# Substitutions in a minibinder against Hfq

The target is the RNA-binding protein Hfq from Jannaschia sp.

Target sequence: MAENKQNLQDAFLNHVRKTKVPVTIFLINGVKLQGVITWFDNFCVLLRRDGQSQLVYKHAISTVMPAQPISLYDGEE

Starting binder sequence: SEEEYITLEEFEELMSEVADELAELADELSPEDSAYVKNLLKIQIYFHVNEYEKAGEKSVSISRLEIFKRHFSEAFNMLIKSLKKKQ

Co-folded model of the target and the binder:
């Protein structure tokens, strides 16, 4: 069962989406994207920057780095 | 064109070793900032393990592992530097 890892991913993505904290997305191909994650599902995130949105597949992501510290726990750990 | 592969379990172990090294660099930060870096490292590793498991992939290429290690190091060194500047 992979439910714990999925729950952590969902919690992290939902947190940065709700707080609108800017992120840097490191792609496997070496490209870095900056913006706000405005939506996600099981396969993709939607990144908004300068009035434009781009769909980024999770499998292409190497690292998602928030620009500012965020609360990573809510008493769940 | 010849790729060497590791298991997903080995990938998680190797990335955890990288995370431990980065966490040592964060030990100079305040307790709150150090804990943040360490928790974020764990979350990022689980992000990737979860994606491989969802895809049914049981192995990761060595070249892919090296890309992740480099990007982890770059991203987290930048984060740690930024947190040091706030002190």
């Amino acid at each position: 069962m992979a439910e714990n890892k999925q729950n952590l991913q969902d919690a992290f993505l939902n947190h940065v989406r709700k707080t609108k904290v800017p992120v840097t997305i490191f792609l496997i191909n070496g490209v870095k994207l900056q913006g706000v994650i405005t939506w996600f599902d099981n396969f993709c995130v939607l990144l908004r920057r300068d009035g434009q949105s781009q769909l980024v597949y999770k499998h292409a992501i190497s690292t998602v780095m928030p620009a500012q510290p965020i609360s990573l726990y809510d008493g769940e750990e | 064109s010849e790729e060497e592969y590791i298991t997903l379990e080995e990938f998680e172990e190797l990335m955890s070793e990288v995370a431990d090294e980065l966490a040592e660099l964060a030990d100079e930060l305040s307790p709150e900032d150090s804990a943040y870096v360490k928790n974020l490292l764990k979350i990022q590793i689980y992000f990737h393990v979860n994606e491989y498991e969802k895809a049914g992939e049981k192995s990761v290429s060595i070249s892919r592992l090296e890309i992740f290690k480099r990007h982890f190091s770059e991203a987290f060194n930048m984060l740690i530097k930024s947190l040091k500047k706030k002190q």

All structures and binding effects described here are computed, based on how a structure prediction model judges the interface, and none is measured.

## Binder helix 2 and its surroundings

Does p.Lys42His/p.Asn50Gln help or hurt the starting binder? Neither, by prediction. Binder Asn50 hydrogen-bonds to target Gln6 and touches Lys5, whereas the longer Gln50 bonds to the backbone of target Gln6 and Gln9. Binder His42 only grazes target Leu8, and binder Val49 loses target Lys5. These shifts may cancel out, and the starting sequence remains the working design.

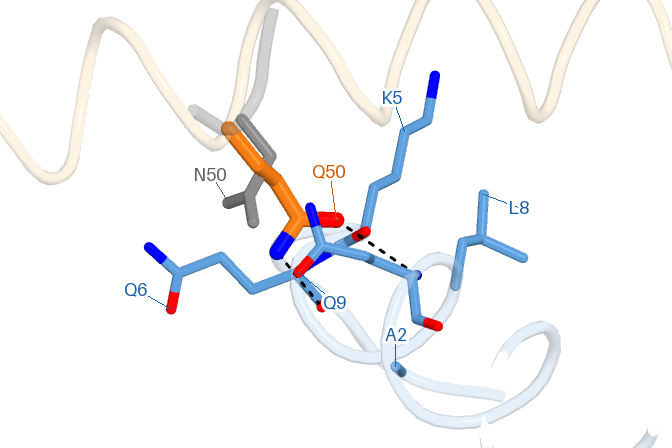
Close-up of p.Asn50Gln near target Lys5, Gln6 and Gln9, with the old side chain gray, the new one orange and target residues blue. Here and below, any dashes link polar atoms that lie close in one sampled model; a bond that most other predictions lack is treated as absent in the text.

True or false: with p.Gln44Glu/p.Phe47Ile, the binder no longer binds as well as the working design. True, it is predicted to bind far less well. Binder Gln44 lies against target Thr63 and hydrogen-bonds to the Val64 backbone, while binder Phe47 meets target Gln9, Leu13 and Lys58. The variant cannot be placed reliably. Either the new charge or the lost ring could be responsible.

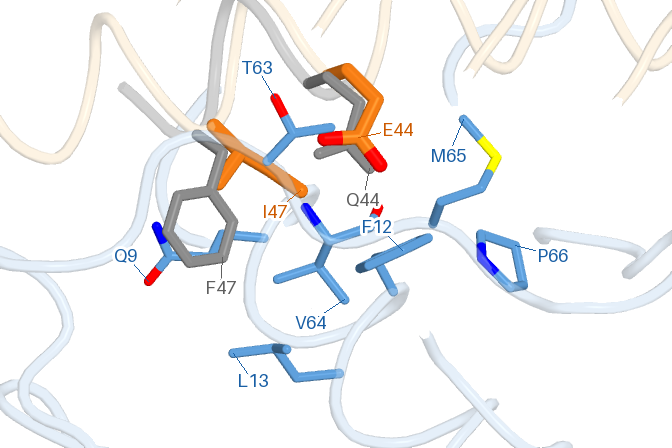
Close-up of p.Gln44Glu/p.Phe47Ile with target Gln9, Phe12, Leu13, Thr63 and Val64.

Is there any binding benefit from p.Tyr46Met/p.Phe76Leu? No benefit and no harm are predicted. The flexible Met46 keeps the binder's contacts with target Lys5 and Leu8, so a ring seems optional there. In helix 3, Leu76 lacks the steady contact that Phe76 makes with target Met65, while binder Leu83 picks up target Pro69. The working design stays.

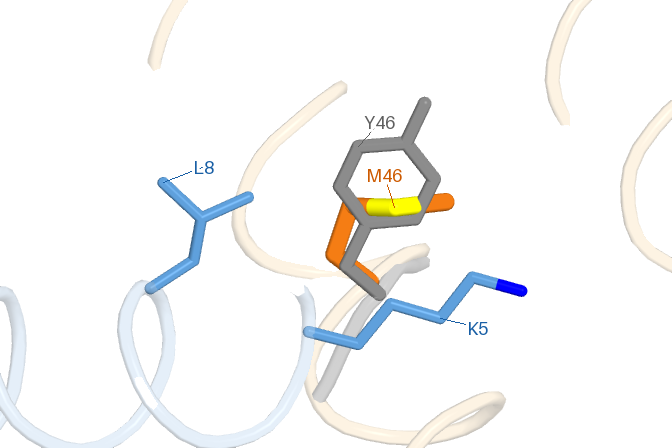
Close-up of p.Tyr46Met with target Lys5 and Leu8.

Does p.Ala35Lys help or hurt? Neither, in the model. Binder Ala35 has no steady partner, and the longer lysine reaches target Tyr73. This contact at the edge of the interface apparently adds little, and the substitution is not kept.

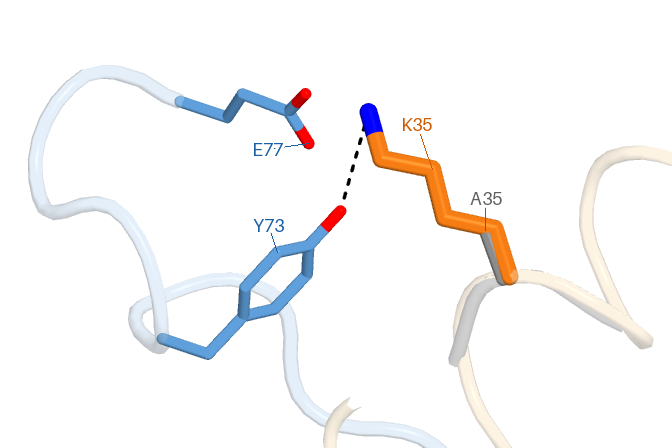
Close-up of p.Ala35Lys with target Tyr73 and Glu77.

True or false: p.Phe47Met weakens binding relative to the working design. True, weaker binding is predicted. Without the binder's ring against target Gln9, Leu13 and Lys58, the model finds no dependable arrangement. Methionine is hydrophobic too, so this single substitution suggests that the site wants a broad, rigid side chain. Phe47 stays.

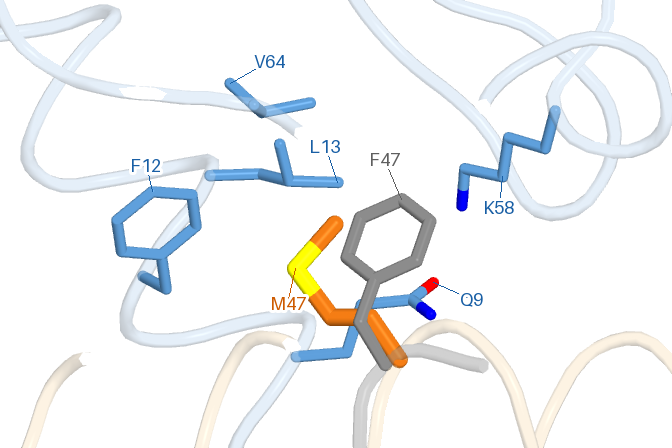
Close-up of p.Phe47Met with target Gln9, Leu13, Lys58 and Val64.

## The target's strands and nearby loops

Does binding gain anything from p.Phe68Tyr? The prediction shows neither gain nor loss. Both rings, on binder helix 3, rest against target Ile28 and Ser62. The added hydroxyl appears to be tolerated without finding a partner, and the working design is unchanged.

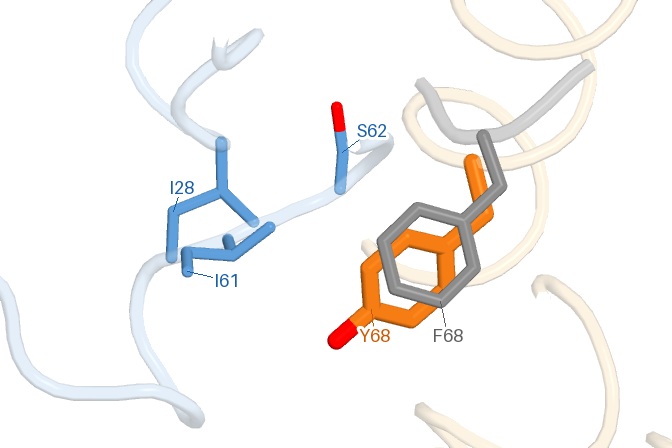
Close-up of p.Phe68Tyr with target Ile28, Ile61 and Ser62.

Does p.Glu12Gly/p.Gln44Asp help or hurt? It hurts the prediction badly, leaving the binder's position uncertain. Binder Glu12 only brushes target Lys5, but glycine may loosen helix 1. Asp44 is charged and, unlike Gln44, has no amide with which to donate a hydrogen bond near the target's Val64 backbone. Either could explain the loss, and both are dropped.

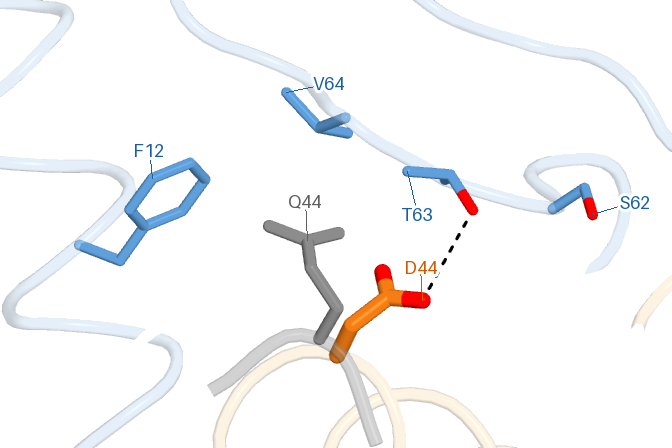
Close-up of p.Gln44Asp with target Phe12, Ser62, Thr63 and Val64.

True or false: with p.Glu53Asp/p.Lys54Gln, binding falls below that of the working design. True, the predicted fall is large. Binder Glu53 forms a salt bridge with target Lys5, and binder Lys54 hydrogen-bonds to the backbone of target Asn42. The variant has no trustworthy placement. Its shorter side chains may miss these partners, outweighing any relief from removing a positive charge near target Lys58. Neither is kept.

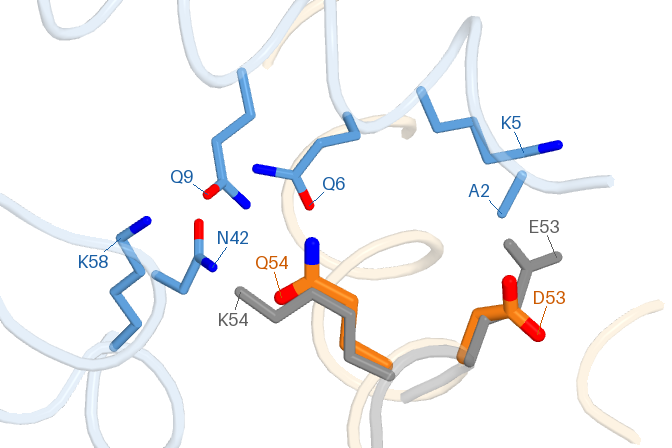
Close-up of p.Glu53Asp/p.Lys54Gln, laid onto the earlier design's pose, with target Lys5, Asn42 and Lys58.

Is there any binding benefit from p.Leu40Gly/p.Phe68Leu? None; the pair is a severe predicted liability. Binder Leu40 covers a hydrophobic patch formed by target Phe12, Met65 and Pro66, which glycine has no side chain to fill. Leu68 also removes the binder's ring beside target Ile28 and Ser62. No credible complex emerges, and the two effects cannot be separated. The working design stands.

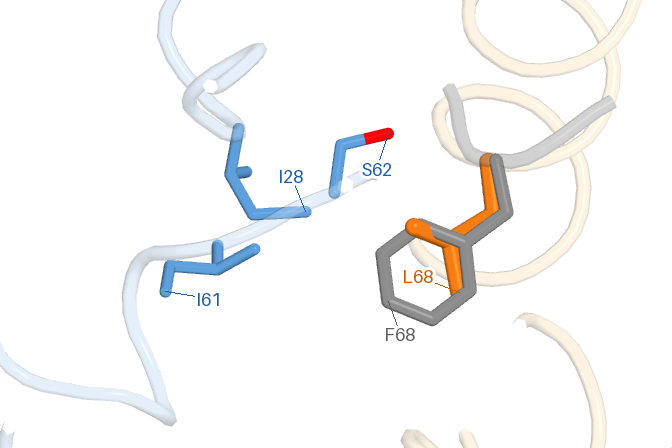
Close-up of p.Phe68Leu with target Ile28, Ile61 and Ser62.

Does p.Ala75Phe/p.Lys86Gln help or hurt? It hurts greatly in the model, which no longer settles on a binding position. Binder Ala75 sits against target Phe26, whereas binder Lys86 only skims target Pro69. Crowding by the new ring is plausible, though this trial does not isolate it. The pair is discarded.

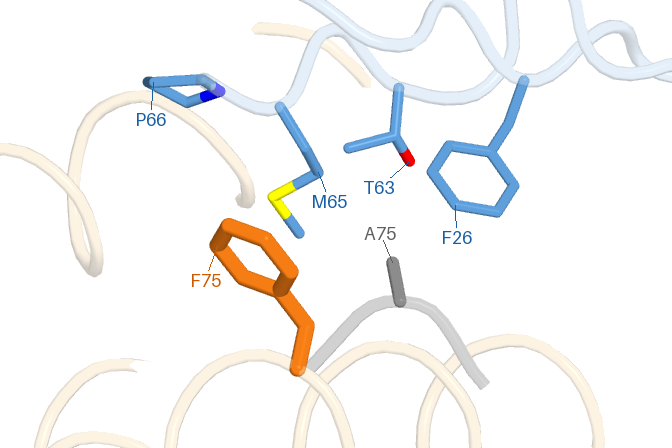
Close-up of p.Ala75Phe with target Phe26, Thr63, Met65 and Pro66.

True or false: p.Gln44Asn/p.Glu74Arg leaves the binder weaker than the working design. True, according to the prediction, and the variant's placement is uncertain. Binder Glu74 touches target Phe26 and forms a salt bridge with Lys32, which arginine would be expected to repel. Binder Asn44 keeps an amide but shortens its reach toward target Val64. The charge reversal is a likely but unproven cause, and the pair is set aside.

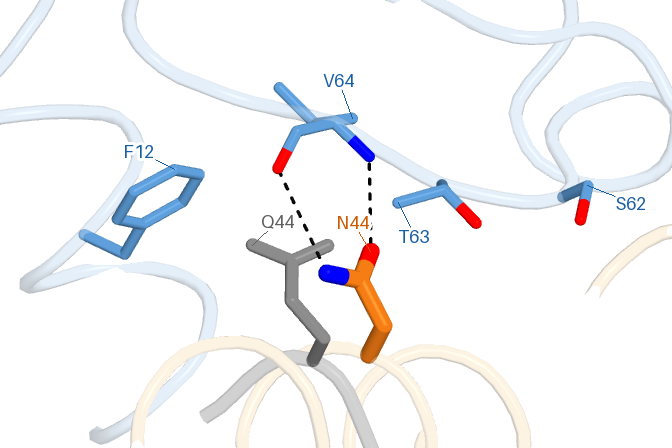
Close-up of p.Gln44Asn with target Phe12, Ser62, Thr63 and Val64.

## Around target Met65 and Ala67

Is there any binding benefit from p.Leu41Ala/p.Ser82Gln? Yes, a predicted benefit. Binder position 41 has no steady target contact before or after. Gln82, longer than the serine it replaces, hydrogen-bonds to the backbone of target Ala67. Elsewhere on helix 3, Ala75 gains target Thr63, Phe68 loses target Ile28, and His71 loses both target Phe26 and its hydrogen bond to target Ser62. The new bond may contribute, but neither substitution is tested alone. Both enter the working design.

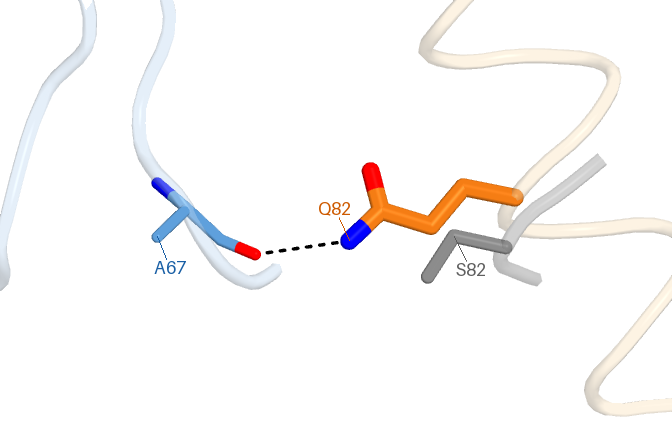
Close-up of p.Ser82Gln with target Ala67.

Does p.Leu79Ile help or hurt? It hurts, by a wide predicted margin. Both binder side chains touch target Met65, and binder His71 even regains its hydrogen bond to target Ser62, so the contacts do not explain the loss. Isoleucine branches close to the backbone and may suit this helical site less well. Leu79 stays.

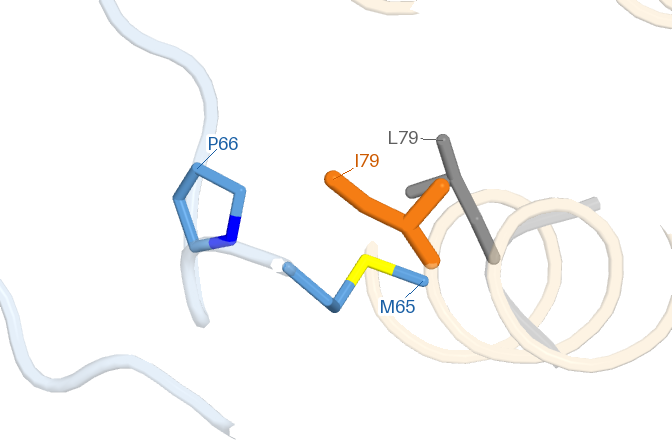
Close-up of p.Leu79Ile with target Met65 and Pro66.

## Aromatic side chains on helices 2 and 3

True or false: with p.Tyr52Lys/p.Phe68Tyr, the binder no longer matches the working design. False; it is expected to bind about as well. Binder Tyr52 has no steady target contact in this background, and neither does lysine. The binder's ring at 68 trades target Ser62 for Ile28, apparently an even exchange. Neither substitution is carried forward.

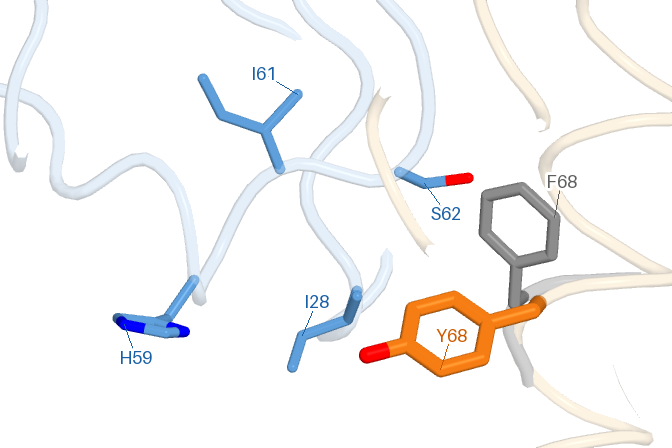
Close-up of p.Phe68Tyr with target Ile28, His59, Ile61 and Ser62.

Does binding profit from p.Tyr36Phe/p.Val49Leu? No, the pair is a predicted liability. Binder position 36 still lies along target Pro69, Ile70 and Leu72, and binder position 49 still meets target Lys5. Binder His71 and Leu83 even gain contacts, with target Ser62 and Pro69 respectively. The contacts leave the decline unexplained, and the working design stays.

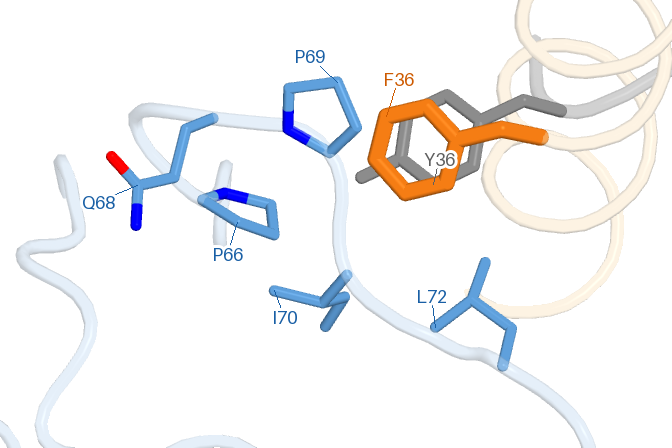
Close-up of p.Tyr36Phe with target Pro69, Ile70 and Leu72.

Does p.Gln44Asn/p.Phe47Trp help or hurt? It helps predicted binding. Binder Trp47 keeps target Gln9, Leu13 and Lys58, extends to Ile61 and Val64, and hydrogen-bonds to the Lys58 backbone, as an indole NH can and a phenyl ring cannot. Binder Asn44 gives up lying against target Val64 but retains the bond to its backbone, perhaps leaving room for the larger ring. Binder Lys42, Phe68 and His71 gain target Leu8, Ile28 and Phe26 respectively, while binder Ala75 loses target Thr63. Both substitutions join the working design.

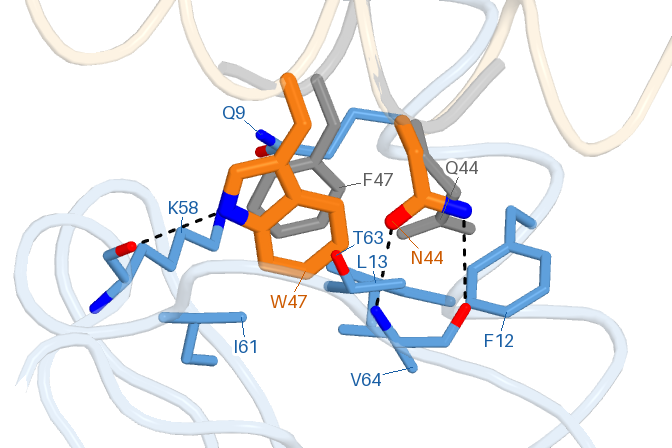
Close-up of p.Gln44Asn/p.Phe47Trp with target Gln9, Leu13, Lys58, Ile61, Thr63 and Val64.

True or false: with p.Trp47Phe, the binder no longer binds as well as the working design. True, it is predicted to bind less well. Binder Phe47 still touches target Gln9, Leu13, Lys58 and Ile61, but misses Val64 and the Lys58 backbone bond. Binder Lys42 also loses target Leu8, and binder Glu51 loses target His59. Because Asn44 remains, this trial isolates a contribution from tryptophan, probably through both its size and its NH. Trp47 stays.

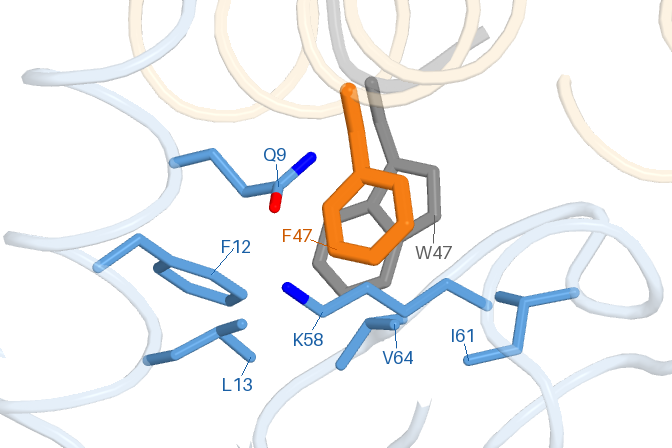
Close-up of p.Trp47Phe with target Gln9, Leu13, Lys58, Ile61 and Val64.

Is there any binding benefit from p.Phe68Tyr in the present working design? Yes, the model predicts one, and the substitution is kept. The binder's ring touches target Ile28 and Ser62 both before and after, so the contacts give no reason for the gain. The same substitution is neutral in the starting binder, which suggests that its value depends on the surrounding sequence.

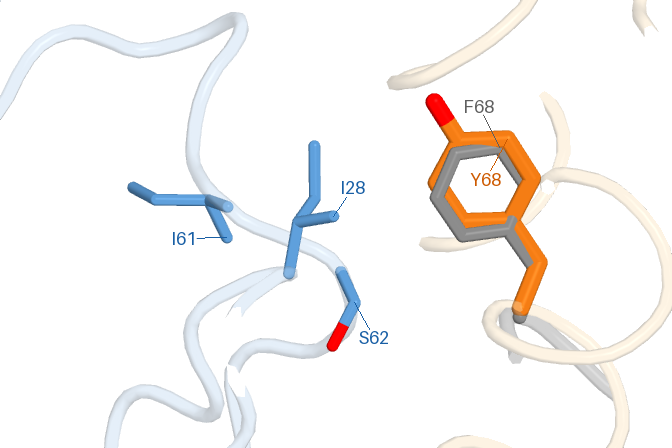
Close-up of p.Phe68Tyr with target Ile28, Ile61 and Ser62.

## What Hfq wants from a binder

The best design carries p.Leu41Ala/p.Gln44Asn/p.Phe47Trp/p.Phe68Tyr/p.Ser82Gln. It is predicted to bind far better than the starting binder, and its interface is modelled with confidence.

Final binder sequence: SEEEYITLEEFEELMSEVADELAELADELSPEDSAYVKNLAKINIYWHVNEYEKAGEKSVSISRLEIYKRHFSEAFNMLIKQLKKKQ

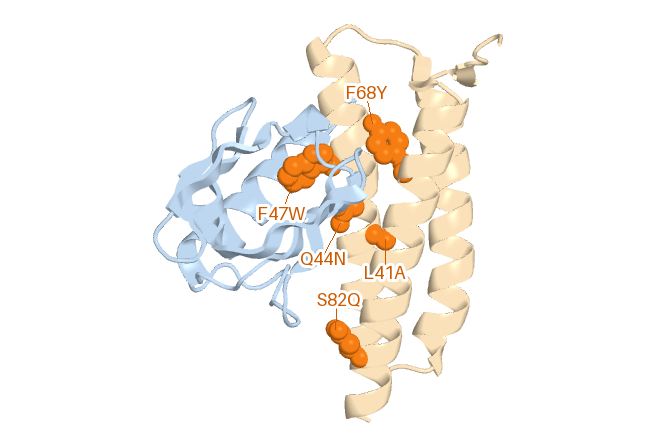
The whole final complex, with the target pale blue, the binder pale orange and side chains that differ from the start as orange spheres.

On binder helix 2, the predictions favor a large aromatic at 47, best of all tryptophan, which spans target Leu13, Ile61 and Val64 and bonds to the Lys58 backbone. Alongside it, they favor a neutral amide at 44 for the target's Val64 backbone. Binder Leu40 and Ile43 supply hydrophobic cover for target Phe12, binder Tyr36 lies along target Pro69 and Ile70, and binder Lys54 bonds to target Asn42.

On helix 3, the predictions favor tyrosine at 68 against target Ile28 and Ser62, and leucine at 79 against target Met65. The design also retains a small Ala75 beside target Phe26 and an acidic Glu74 opposite target Lys32. Ala41 and Gln82 help as a pair, although neither shows a steady target contact in the final model.

The clearest things to avoid, each tested alone, are methionine at binder position 47, a return to phenylalanine there, and isoleucine at 79. Evidence from paired substitutions also counts, less firmly, against an acid at 44, glycine at 12 or 40, leucine at 68, arginine at 74, bulk at 75, shorter side chains at 53 and 54, and Phe36 with Leu49. An extra contact alone, such as binder Lys35 on target Tyr73, need not improve predicted binding.